# Fitting a nanobody to the UPF0225 protein plu2503

A tryptophan on a helix of the target lay against side chains from two of the nanobody's binding loops, CDR2 and CDR3. The rest of the site mixed aromatic rings with acidic side chains. The target was the UPF0225 protein plu2503 from Photorhabdus laumondii subsp. laumondii. All structures and binding effects described here were computed, and none was measured in a laboratory.

Target sequence: MTELCPCGSGIDFADCCSPYLQNIKFAQTAESLMRSRYSAYVKHNADYLITSWHPDCQAEKWRLDIEQSFIVTQWLGLNVITTEKGENDNEAYVEFSACFLDQKSQDKQLIHERSRFLRIDQHWYYIDGVKPIDGIKPQIGRNSPCPCGSGKKYKKCCG

Starting nanobody: QVQLQESGGGLVQAGGSLRLSCTTSGFTDSIIVESWFRQAPGEEREFVGAIRVRDGKTYYADSVKGRFTISRDNAKNTFYLQMNSLKTEDTAVYYCAAGVFIFFSILSASSFNYWGQGTQVTVSS

This is the structural model for those sequences.
Amino acid sequence: MTELCPCGSGIDFADCCSPYLQNIKFAQTAESLMRSRYSAYVKHNADYLITSWHPDCQAEKWRLDIEQSFIVTQWLGLNVITTEKGENDNEAYVEFSACFLDQKSQDKQLIHERSRFLRIDQHWYYIDGVKPIDGIKPQIGRNSPCPCGSGKKYKKCCG
Amino acid sequence: QVQLQESGGGLVQAGGSLRLSCTTSGFTDSIIVESWFRQAPGEEREFVGAIRVRDGKTYYADSVKGRFTISRDNAKNTFYLQMNSLKTEDTAVYYCAAGVFIFFSILSASSFNYWGQGTQVTVSS
């Protein structure tokens, strides 16, 4: 009953992302959609990922590849850095960093991205990623907290 | 650790052809998509094309469709970019890349976790 949500919100999974993954509730902000999609990767929920992808992305065509990736990736953390409103209330951006372990190669990968989300008929969808604003690639000290949000030092997590 | 290395770049006359190779090494079983990007001076890195490892399906940017072909040789852990009918605007540093999960569009550099160091292609008129 006290499992923290993998998305790093600090809230119990049952009260954070679980209702979204079970289709009991729908994300009301781009940030909550981003967090729930990260949790879906951790929980191997391909259906949630595919249905929350913008229809133009045709994510169903990639179902087998998404499912294969679940087997070989171990997610280590998510840190939501900032959110931005787009041109209107139906467009938003979420900048985040995340880290995963490629279980085959044992390589750790740090993702730092700015994701775009669109709202259509009161539902948020992920549509594409854009690069973070140029010139903001942090210099991360080995003993600094890991930017992925794991709570570990960089050298012991993503470094 | 997975490493990618491009080869085959160089100088070629407009209308000519060139074949780039990308050799992958290390433990590569996790790779699900392999791609080529290019970057001209002063520009952002742009998608050229990709191949899905599972079934060999290929994807191309509109600017190269019909002129460029991507293929794989599983036995050699190598994938290729065959460039035909080259134009001066194809001049760029070409990078190969590989991804291990589907998170973003394959057109986005963010979908790729491993990158080569780049090879220069120069197309003269």
């Amino acid at each position: 009953m006290t499992e923290l949500c993998p998305c790093g919100s600090g809230i119990d999974f049952a009260d954070c992302c679980s209702p979204y993954l079970q289709n009991i509730k729908f994300a009301q902000t781009a940030e909550s959609l981003m967090r729930s999609r990260y949790s879906a990767y951790v929980k191997h929920n391909a259906d949630y990922l595919i249905t929350s992808w913008h229809p133009d992305c045709q994510a169903e065509k990639w179902r087998l590849d998404i499912e294969q990736s679940f087997i070989v990736t171990q997610w280590l953390g998510l840190n939501v850095i900032t959110t931005e409103k787009g041109e209107n209330d139906n467009e938003a951006y979420v900048e985040f960093s995340a880290c995963f372990l490629d279980q085959k190669s044992q390589d750790k990968q740090l993702i730092h991205e700015r994701s775009r989300f669109l709202r259509i008929d009161q539902h948020w969808y992920y549509i594409d990623g854009v690069k973070p604003i140029d010139g903001i690639k942090p210099q991360i000290g080995r003993n600094s907290p890991c930017p992925c949000g794991s709570g570990k030092k960089y050298k012991k997590c993503c470094g | 650790q997975v490493q990618l290395q491009e080869s085959g770049g160089g100088l070629v006359q407009a209308g000519g052809s060139l074949r780039l190779s990308c050799t992958t090494s290390g433990f590569t079983d996790s790779i699900i998509v392999e791609s080529w990007f290019r970057q001209a001076p002063g520009e952002e890195r742009e998608f050229v094309g990709a191949i899905r490892v599972r079934d060999g399906k290929t994807y191309y940017a509109d600017s190269v469709k019909g002129r460029f072909t991507i293929s794989r040789d599983n036995a050699k852990n190598t994938f290729y970019l065959q460039m035909n009918s080259l134009k001066t605007e194809d001049t760029a540093v070409y990078y190969c890349a590989a991804g291990v999960f589907i998170f973003f569009s394959i057109l986005s550099a963010s979908s790729f976790n491993y990158w080569g160091q780049g090879t220069q292609v120069t197309v003269s008129s």

Residues are numbered sequentially along each chain, without an antibody numbering scheme. Each candidate was built from and compared with the working design, the best one up to that point.

1. The substitution p.Phe103Tyr added a hydroxyl to a CDR3 ring that rested against target Met34, Tyr41 and Phe96. Predicted affinity was essentially unchanged, and the starting design stayed. The tyrosine touched target Phe96 and Ile111 and made a backbone hydrogen bond to Trp53, apparently trading one set of contacts for a comparable one.

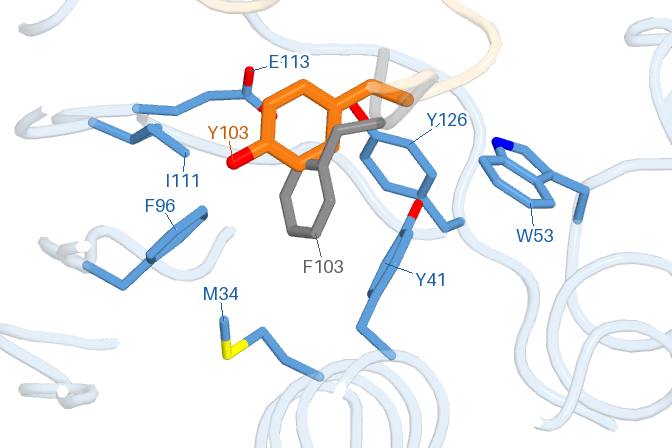
The p.Phe103Tyr site, with the old side chain in gray, the new one in orange and target residues including Tyr41, Trp53 and Phe96 in blue. Dashes in these pictures mark polar contacts in a single prediction; the text goes by what most predictions agree on, which may be fewer bonds.

2. In CDR3, p.Ala109Trp enlarged a residue that only grazed target Lys131. Predicted affinity held steady, so alanine remained. Even tryptophan merely brushed target His112 and Lys131, suggesting that this position offered little surface to bury.

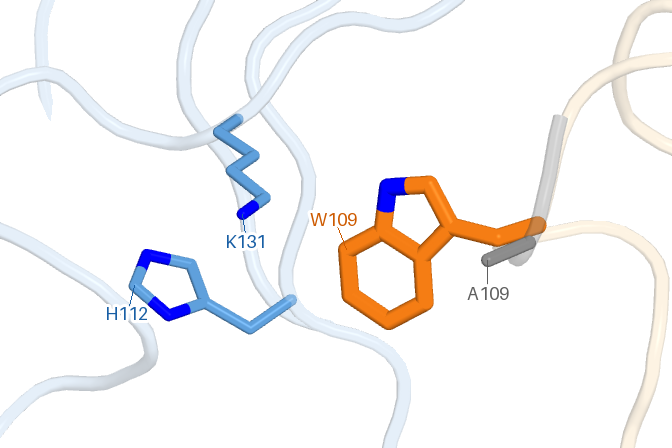
The p.Ala109Trp substitution beside target His112 and Lys131.

3. This candidate combined p.Val100Ile, p.Phe104Ser and p.Asn113Gln in CDR3. The valine had touched target Phe100, the phenylalanine Phe96, Ile111, Glu113 and Tyr126, and the asparagine Gln109. With predicted affinity about level, none was kept. Binder Ser104 hydrogen-bonded to target Glu113, Tyr126 and the Gly129 backbone, so polar contacts may have compensated for the missing ring.

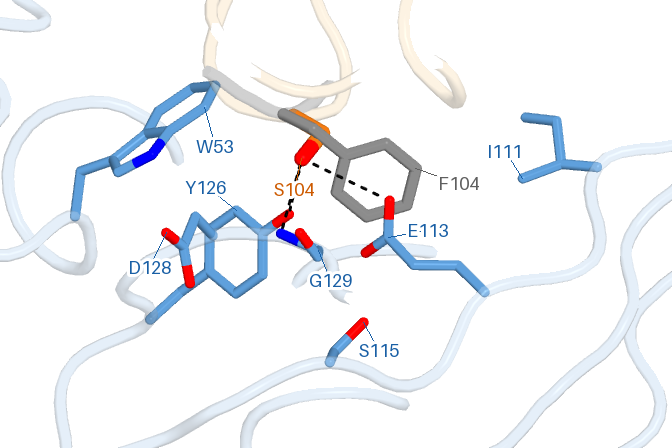
The p.Phe104Ser substitution with target Glu113, Tyr126 and Gly129.

4. Next, p.Arg54His in CDR2 joined p.Ile102Asn, p.Phe104Asn and p.Ser108Gln in CDR3. The arginine had formed a salt bridge with target Asp65, and the isoleucine had nestled against Trp53, Trp62 and Ile66. The phenylalanine had covered the patch around target Tyr126, while the serine skimmed Gly129. Predicted affinity decreased sharply, and the set was dropped. Binder His54, Asn102 and Asn104 all made hydrogen bonds, but the salt bridge and the isoleucine's packing were gone. Those losses were the likelier causes, since position 104 had already accepted a polar residue.

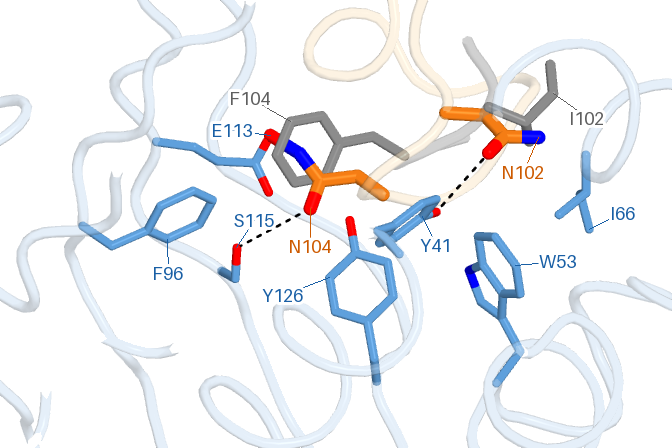
The p.Phe104Asn and p.Ile102Asn substitutions among target Tyr41, Trp53, Glu113 and Tyr126.

5. CDR3 received p.Ser105Pro, p.Ser108Arg, p.Ala109Glu and p.Asn113Gln. The first three residues had scarcely reached target Tyr126, Gly129 and Lys131, respectively, and the asparagine had leaned on Gln109. Predicted affinity was higher, making this the working design. Binder Pro105 met target Cys57, the arginine hydrogen-bonded to the target's Gly129 backbone, and the glutamine reached target Phe100 as well as Gln109. The glutamate stayed peripheral. Engaging underused positions probably helped, although no single substitution could be credited.

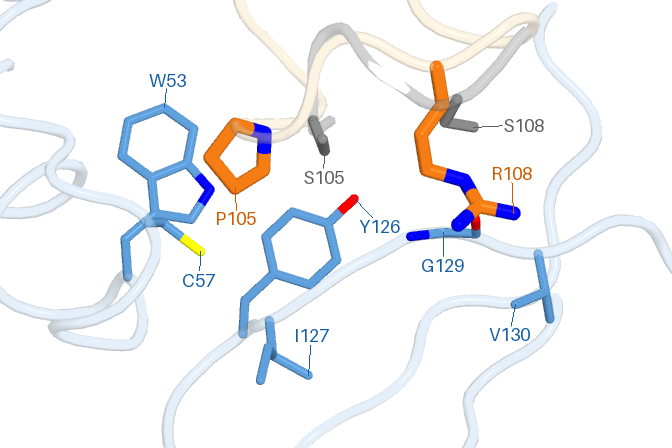
The p.Ser108Arg and p.Ser105Pro substitutions with target Cys57, Tyr126 and Gly129.

6. Here p.Val100Ile and p.Phe101Val came with the reversion p.Pro105Ser, all in CDR3. The valine had contacted target Phe100, the phenylalanine Tyr41, Trp75, Phe100 and Ile111, and the proline Cys57. Predicted affinity hardly moved, and the working design stood. Binder Ile100 extended to target Asp102, while the smaller Val101 still reached target Trp75 and Phe100, suggesting that this patch did not require a ring.

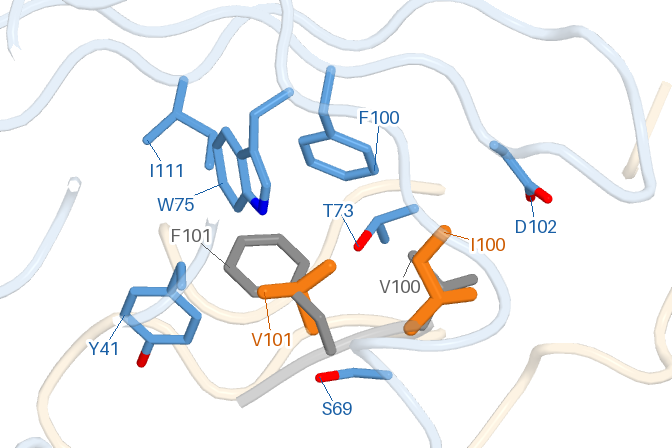
The p.Phe101Val and p.Val100Ile substitutions facing target Trp75, Phe100 and Asp102.

7. Another CDR3 set comprised p.Ile102Lys, p.Pro105Gln, p.Ser110Leu and p.Tyr114Gln. The isoleucine had touched target Trp62 and the proline Cys57. The serine had hydrogen-bonded to target Glu113, and the tyrosine to target Asp102, Ser105 and Asp107. Predicted affinity was far lower, and the candidate was discarded. The nanobody shifted, its lysine lying against target Thr73, Trp75 and Phe100, and the serine's and tyrosine's hydrogen bonds vanished. Both those losses and a charge at a hydrophobic position could have contributed.

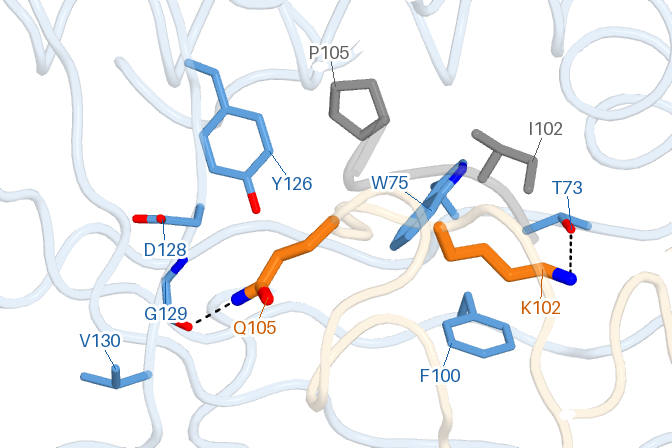
The p.Ile102Lys and p.Pro105Gln substitutions near target Thr73, Trp75 and Asp128, with the old binder overlaid on the new pose.

8. The pair p.Val100Ile and p.Phe101Val returned, now with p.Leu107Asn. The first two residues had lain on the patch around target Phe100, whereas the CDR3 leucine had no lasting partner. Predicted affinity increased, and all three entered the working design. Binder Ile100 again added target Asp102, and Val101 sat against target Trp75 and Phe100. The difference from candidate 6 lay in keeping binder Pro105 and adding Asn107. The asparagine made no stable contact, so any effect it had was presumably indirect.

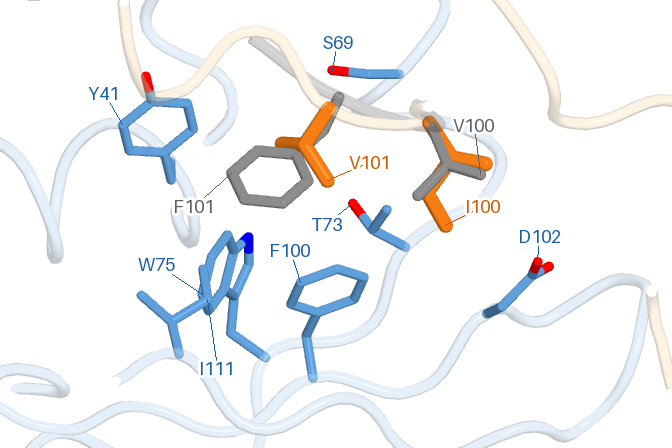
The p.Phe101Val and p.Val100Ile substitutions with target Tyr41, Trp75, Phe100 and Asp102.

9. Each CDR changed through p.Asp29Tyr, p.Arg54Ile and p.Phe103Val. The aspartate had grazed target Gln68, the arginine had paired with Asp65, and the phenylalanine had touched Tyr41, Trp75, Phe96 and Ile111. Lower predicted affinity ruled the set out. Binder Tyr29 hydrogen-bonded to target Lys104, but the isoleucine and valine made only glancing contacts. Losing the salt bridge, perhaps together with the ring's packing, probably outweighed that gain.

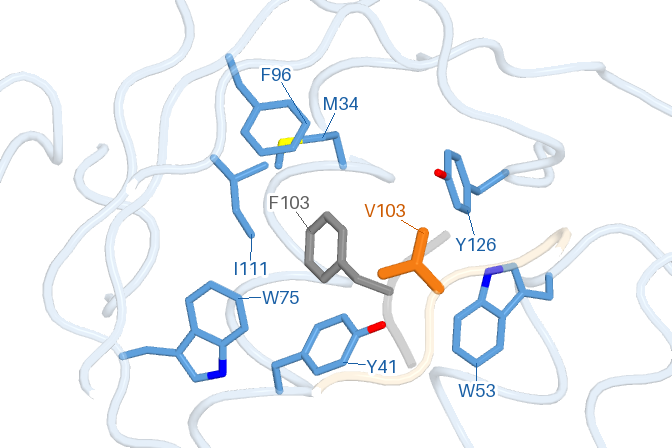
The p.Phe103Val substitution amid target Tyr41, Trp75, Phe96 and Ile111.

10. In CDR2, p.Arg52Tyr replaced a residue that bonded to target Asp65 and the Lys61 backbone and lay against Trp62. Alongside it, p.Pro105Tyr, p.Gln113Tyr and p.Tyr114Leu altered CDR3 contacts around target Asp128, Gln109 and Asp107, respectively. A large decrease in predicted affinity followed, and nothing was retained. Binder Tyr52 touched target Asp65 without a salt bridge, and the leucine could not reproduce the old tyrosine's hydrogen bonds. These losses seemed the likeliest explanation, as the other two positions still packed against the target.

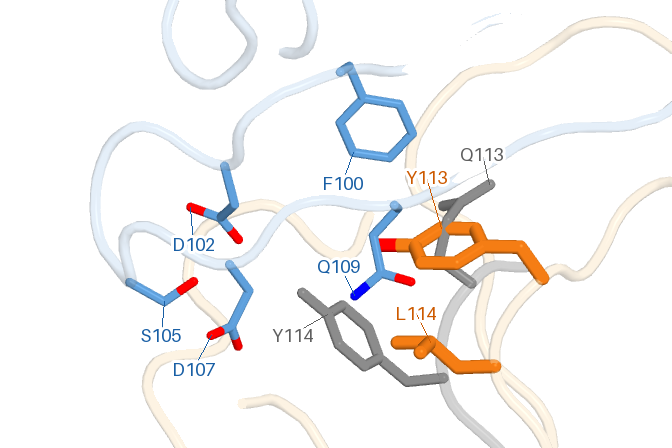
The p.Tyr114Leu and p.Gln113Tyr substitutions beside target Asp102, Ser105, Asp107 and Gln109.

11. On its own, p.Ser30Tyr changed a CDR1 residue that touched target Val72 and hydrogen-bonded to Asp102. Predicted affinity was slightly higher, and the tyrosine joined the working design. It preserved both interactions, spread across target Asp102 and Lys104, and made a backbone hydrogen bond to Gln68. Hydrogen bonds to target Asp107 were lost elsewhere, which may have limited the benefit.

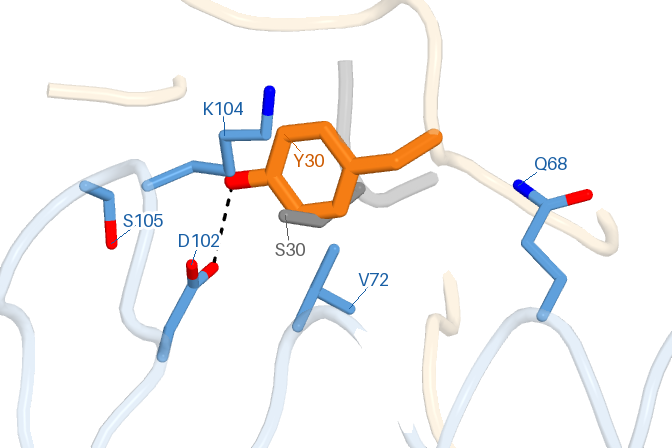
The p.Ser30Tyr substitution with target Gln68, Val72, Asp102 and Lys104.

12. The reversion p.Tyr30Ser accompanied p.Ile31Thr, p.Phe104Ser and p.Ile106Pro. In CDR1, the tyrosine had covered target Val72, Asp102 and Lys104, and its neighbor had brushed Gln68. In CDR3, Phe104 by now lay against target Trp53, Cys57, Ala59 and Trp62, sharing the last with binder Ile106. Predicted affinity was similar, and the set was not adopted. The proline kept the target Trp62 contact, and binder Ser104 bonded to target Tyr126 and the Gly129 backbone, possibly offsetting lost packing.

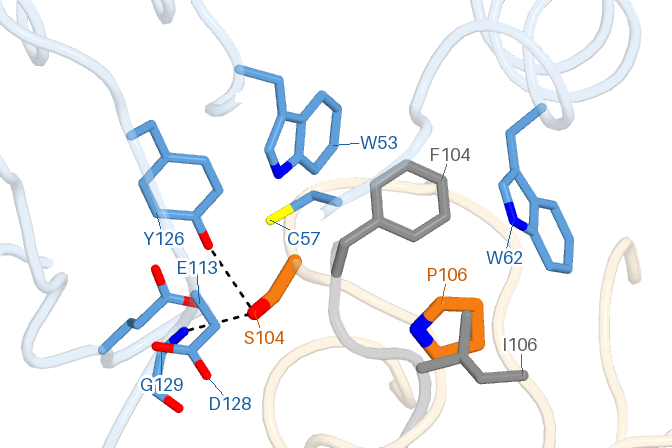
The p.Phe104Ser and p.Ile106Pro substitutions near target Trp53, Trp62 and Tyr126.

13. This candidate carried p.Ile32Leu in CDR1 with p.Phe103Ile and p.Ser110Val in CDR3. The isoleucine had touched target Trp62, Asp65 and Ser69, the phenylalanine Tyr41 and Ile111, and the serine had bonded to Glu113. No clear change in predicted affinity emerged, so the working design remained. The leucine exchanged target Trp62 for Gln68, binder Ile103 made only faint contacts, and the valine touched target Glu113 without bonding. The surrendered interactions appeared dispensable in this combination.

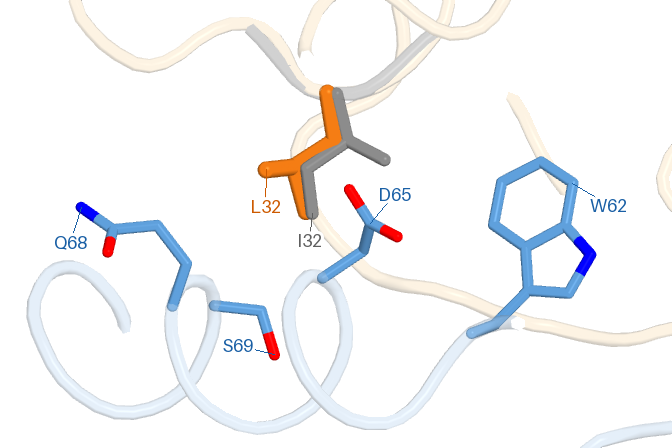
The p.Ile32Leu substitution along target Trp62, Asp65, Gln68 and Ser69.

14. Both p.Tyr59Phe in CDR2 and p.Phe104Met in CDR3 altered neighbors of target Trp62, while p.Arg108His replaced a residue by then bonded to target Glu113 and Tyr126. Predicted affinity stayed level, and none was carried forward. Binder Phe59 still met target Trp62, the methionine lay against target Glu113 and Tyr126, and the histidine hydrogen-bonded to target Glu113 and the Gly129 and Val130 backbone. Those bonds may have stood in for the arginine's salt bridge.

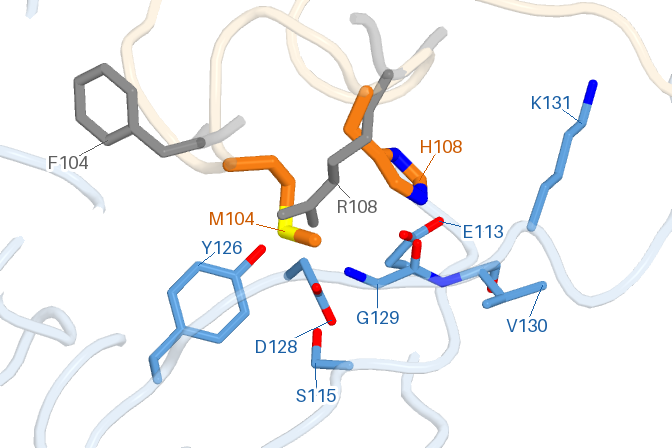
The p.Arg108His and p.Phe104Met substitutions with target Glu113, Tyr126, Gly129 and Val130.

15. Tested alone, p.Phe103Ile removed the CDR3 ring that contacted target Tyr41 and Ile111. Predicted affinity was comparable, and phenylalanine stayed. Isoleucine packed against target Tyr41 and Trp75, suggesting that aromaticity was optional here.

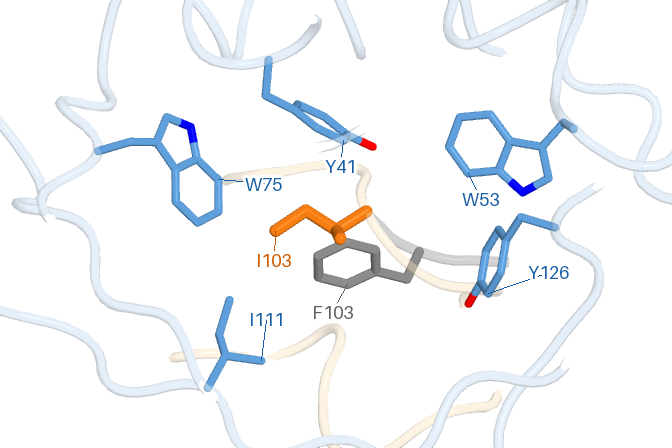
The p.Phe103Ile substitution among target Tyr41, Trp75 and Ile111.

16. The substitutions p.Ile32Leu, p.Lys57Ser, p.Phe104Gly and p.Gln113Asn spanned all three CDRs. The isoleucine and phenylalanine had bordered target Trp62, the glutamine had touched Phe100 and Gln109, and the lysine had no regular partner. Predicted affinity changed little, leaving the working design in place. Binder Gly104 made almost no contact, but binder Asp29 gained a salt bridge with target Lys104. Either such gains compensated or the ring mattered less than its contacts implied.

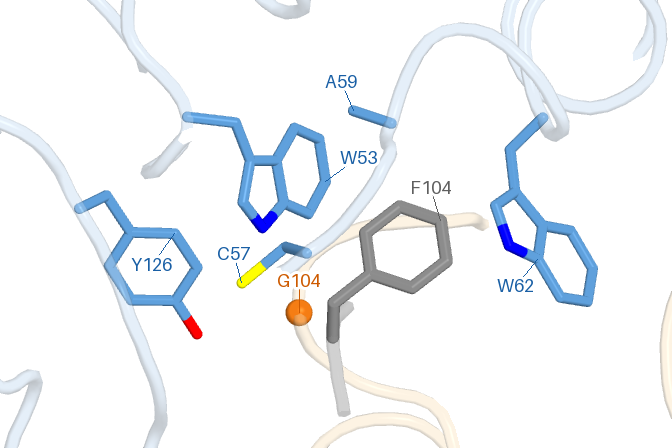
The p.Phe104Gly substitution beside target Trp53, Cys57, Ala59 and Trp62.

17. Within CDR3, p.Phe104Leu, p.Pro105Ser, p.Phe112Tyr and p.Gln113Asn came together. The first had faced target Trp53 and Trp62, the second Asp128, the third nothing consistently, and the fourth Phe100 and Gln109. Predicted affinity was about the same, and the set was passed over. The leucine settled on target Phe96 and Glu113, and the serine bonded to target Tyr126 and the Ile127 backbone, in what looked like an even exchange.

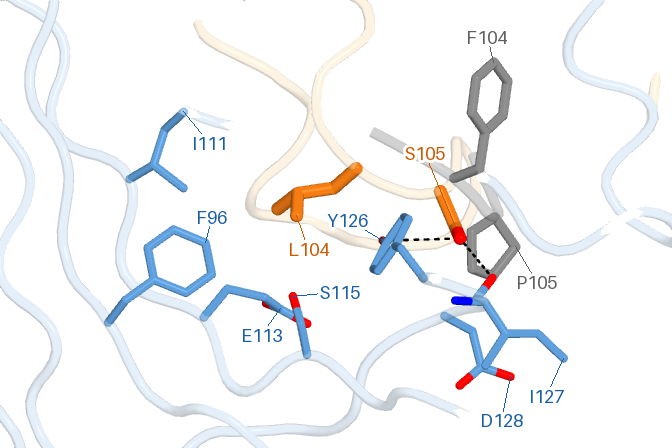
The p.Phe104Leu and p.Pro105Ser substitutions near target Phe96, Glu113 and Tyr126, with the old binder overlaid on the new pose.

18. In CDR1, p.Phe27Trp and p.Val33Ile were paired with CDR3's p.Pro105Gln. The phenylalanine had rested on target Lys104 and the proline on Asp128, while the valine lacked a stable contact. Predicted affinity showed no real change, and none was kept. Both contacts survived, the isoleucine reached target Trp62, and the glutamine bonded to the target's Ile127 backbone. Binder Ile32 lost its hold on target Trp62, however, so gains and losses may have cancelled.

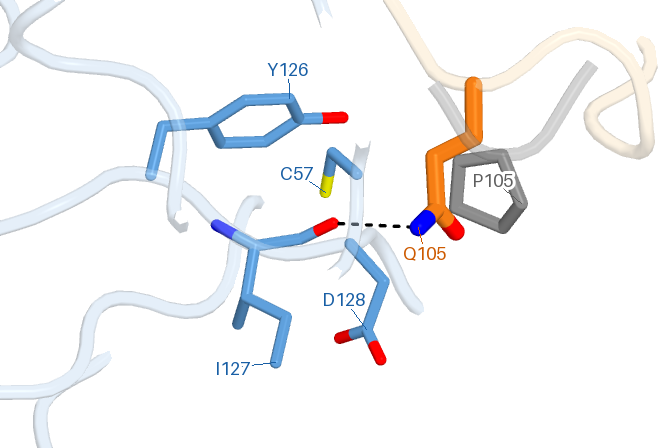
The p.Pro105Gln substitution with target Cys57, Tyr126, Ile127 and Asp128.

The best design overall was candidate 11, which had a confidently modelled interface and much higher predicted affinity than the start. It carried p.Ser30Tyr, p.Val100Ile, p.Phe101Val, p.Ser105Pro, p.Leu107Asn, p.Ser108Arg, p.Ala109Glu and p.Asn113Gln.

Final nanobody: QVQLQESGGGLVQAGGSLRLSCTTSGFTDYIIVESWFRQAPGEEREFVGAIRVRDGKTYYADSVKGRFTISRDNAKNTFYLQMNSLKTEDTAVYYCAAGIVIFFPINRESSFQYWGQGTQVTVSS

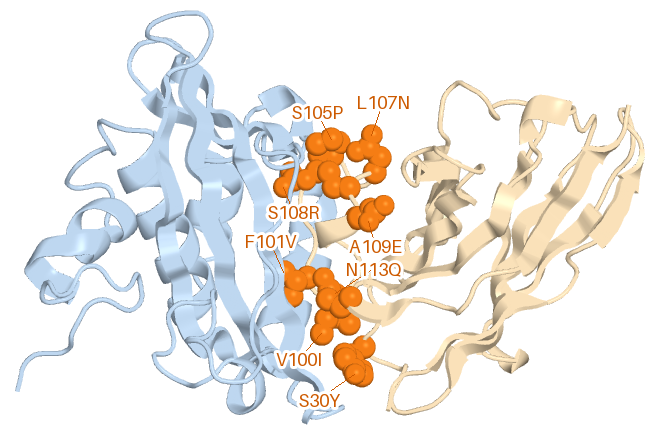
The whole final complex, with the target in pale blue, the binder in pale orange and side chains that differ from the start as orange spheres.

Against this target, the predictions favored hydrophobic side chains on the aromatic surface: binder Ile102 against target Trp62, and binder Ile100 and Val101 on the patch formed by target Trp75 and Phe100. They also favored partners for the acidic residues, with binder Arg52 and Arg54 at target Asp65 and binder Tyr114 at target Asp102, where binder Tyr30 added a slight gain. Binder Pro105, Arg108 and Gln113 arrived in a favorable group, though each could be replaced in some combination. Binder position 103 accepted tyrosine or isoleucine, and position 104 tolerated residues from glycine to phenylalanine.

The predictions disfavored candidates that put a polar or charged residue at binder position 102, removed either CDR2 arginine, or gave up binder Tyr114. Those changes always came with others, so their individual costs remained uncertain, but every candidate with lower predicted affinity included at least one.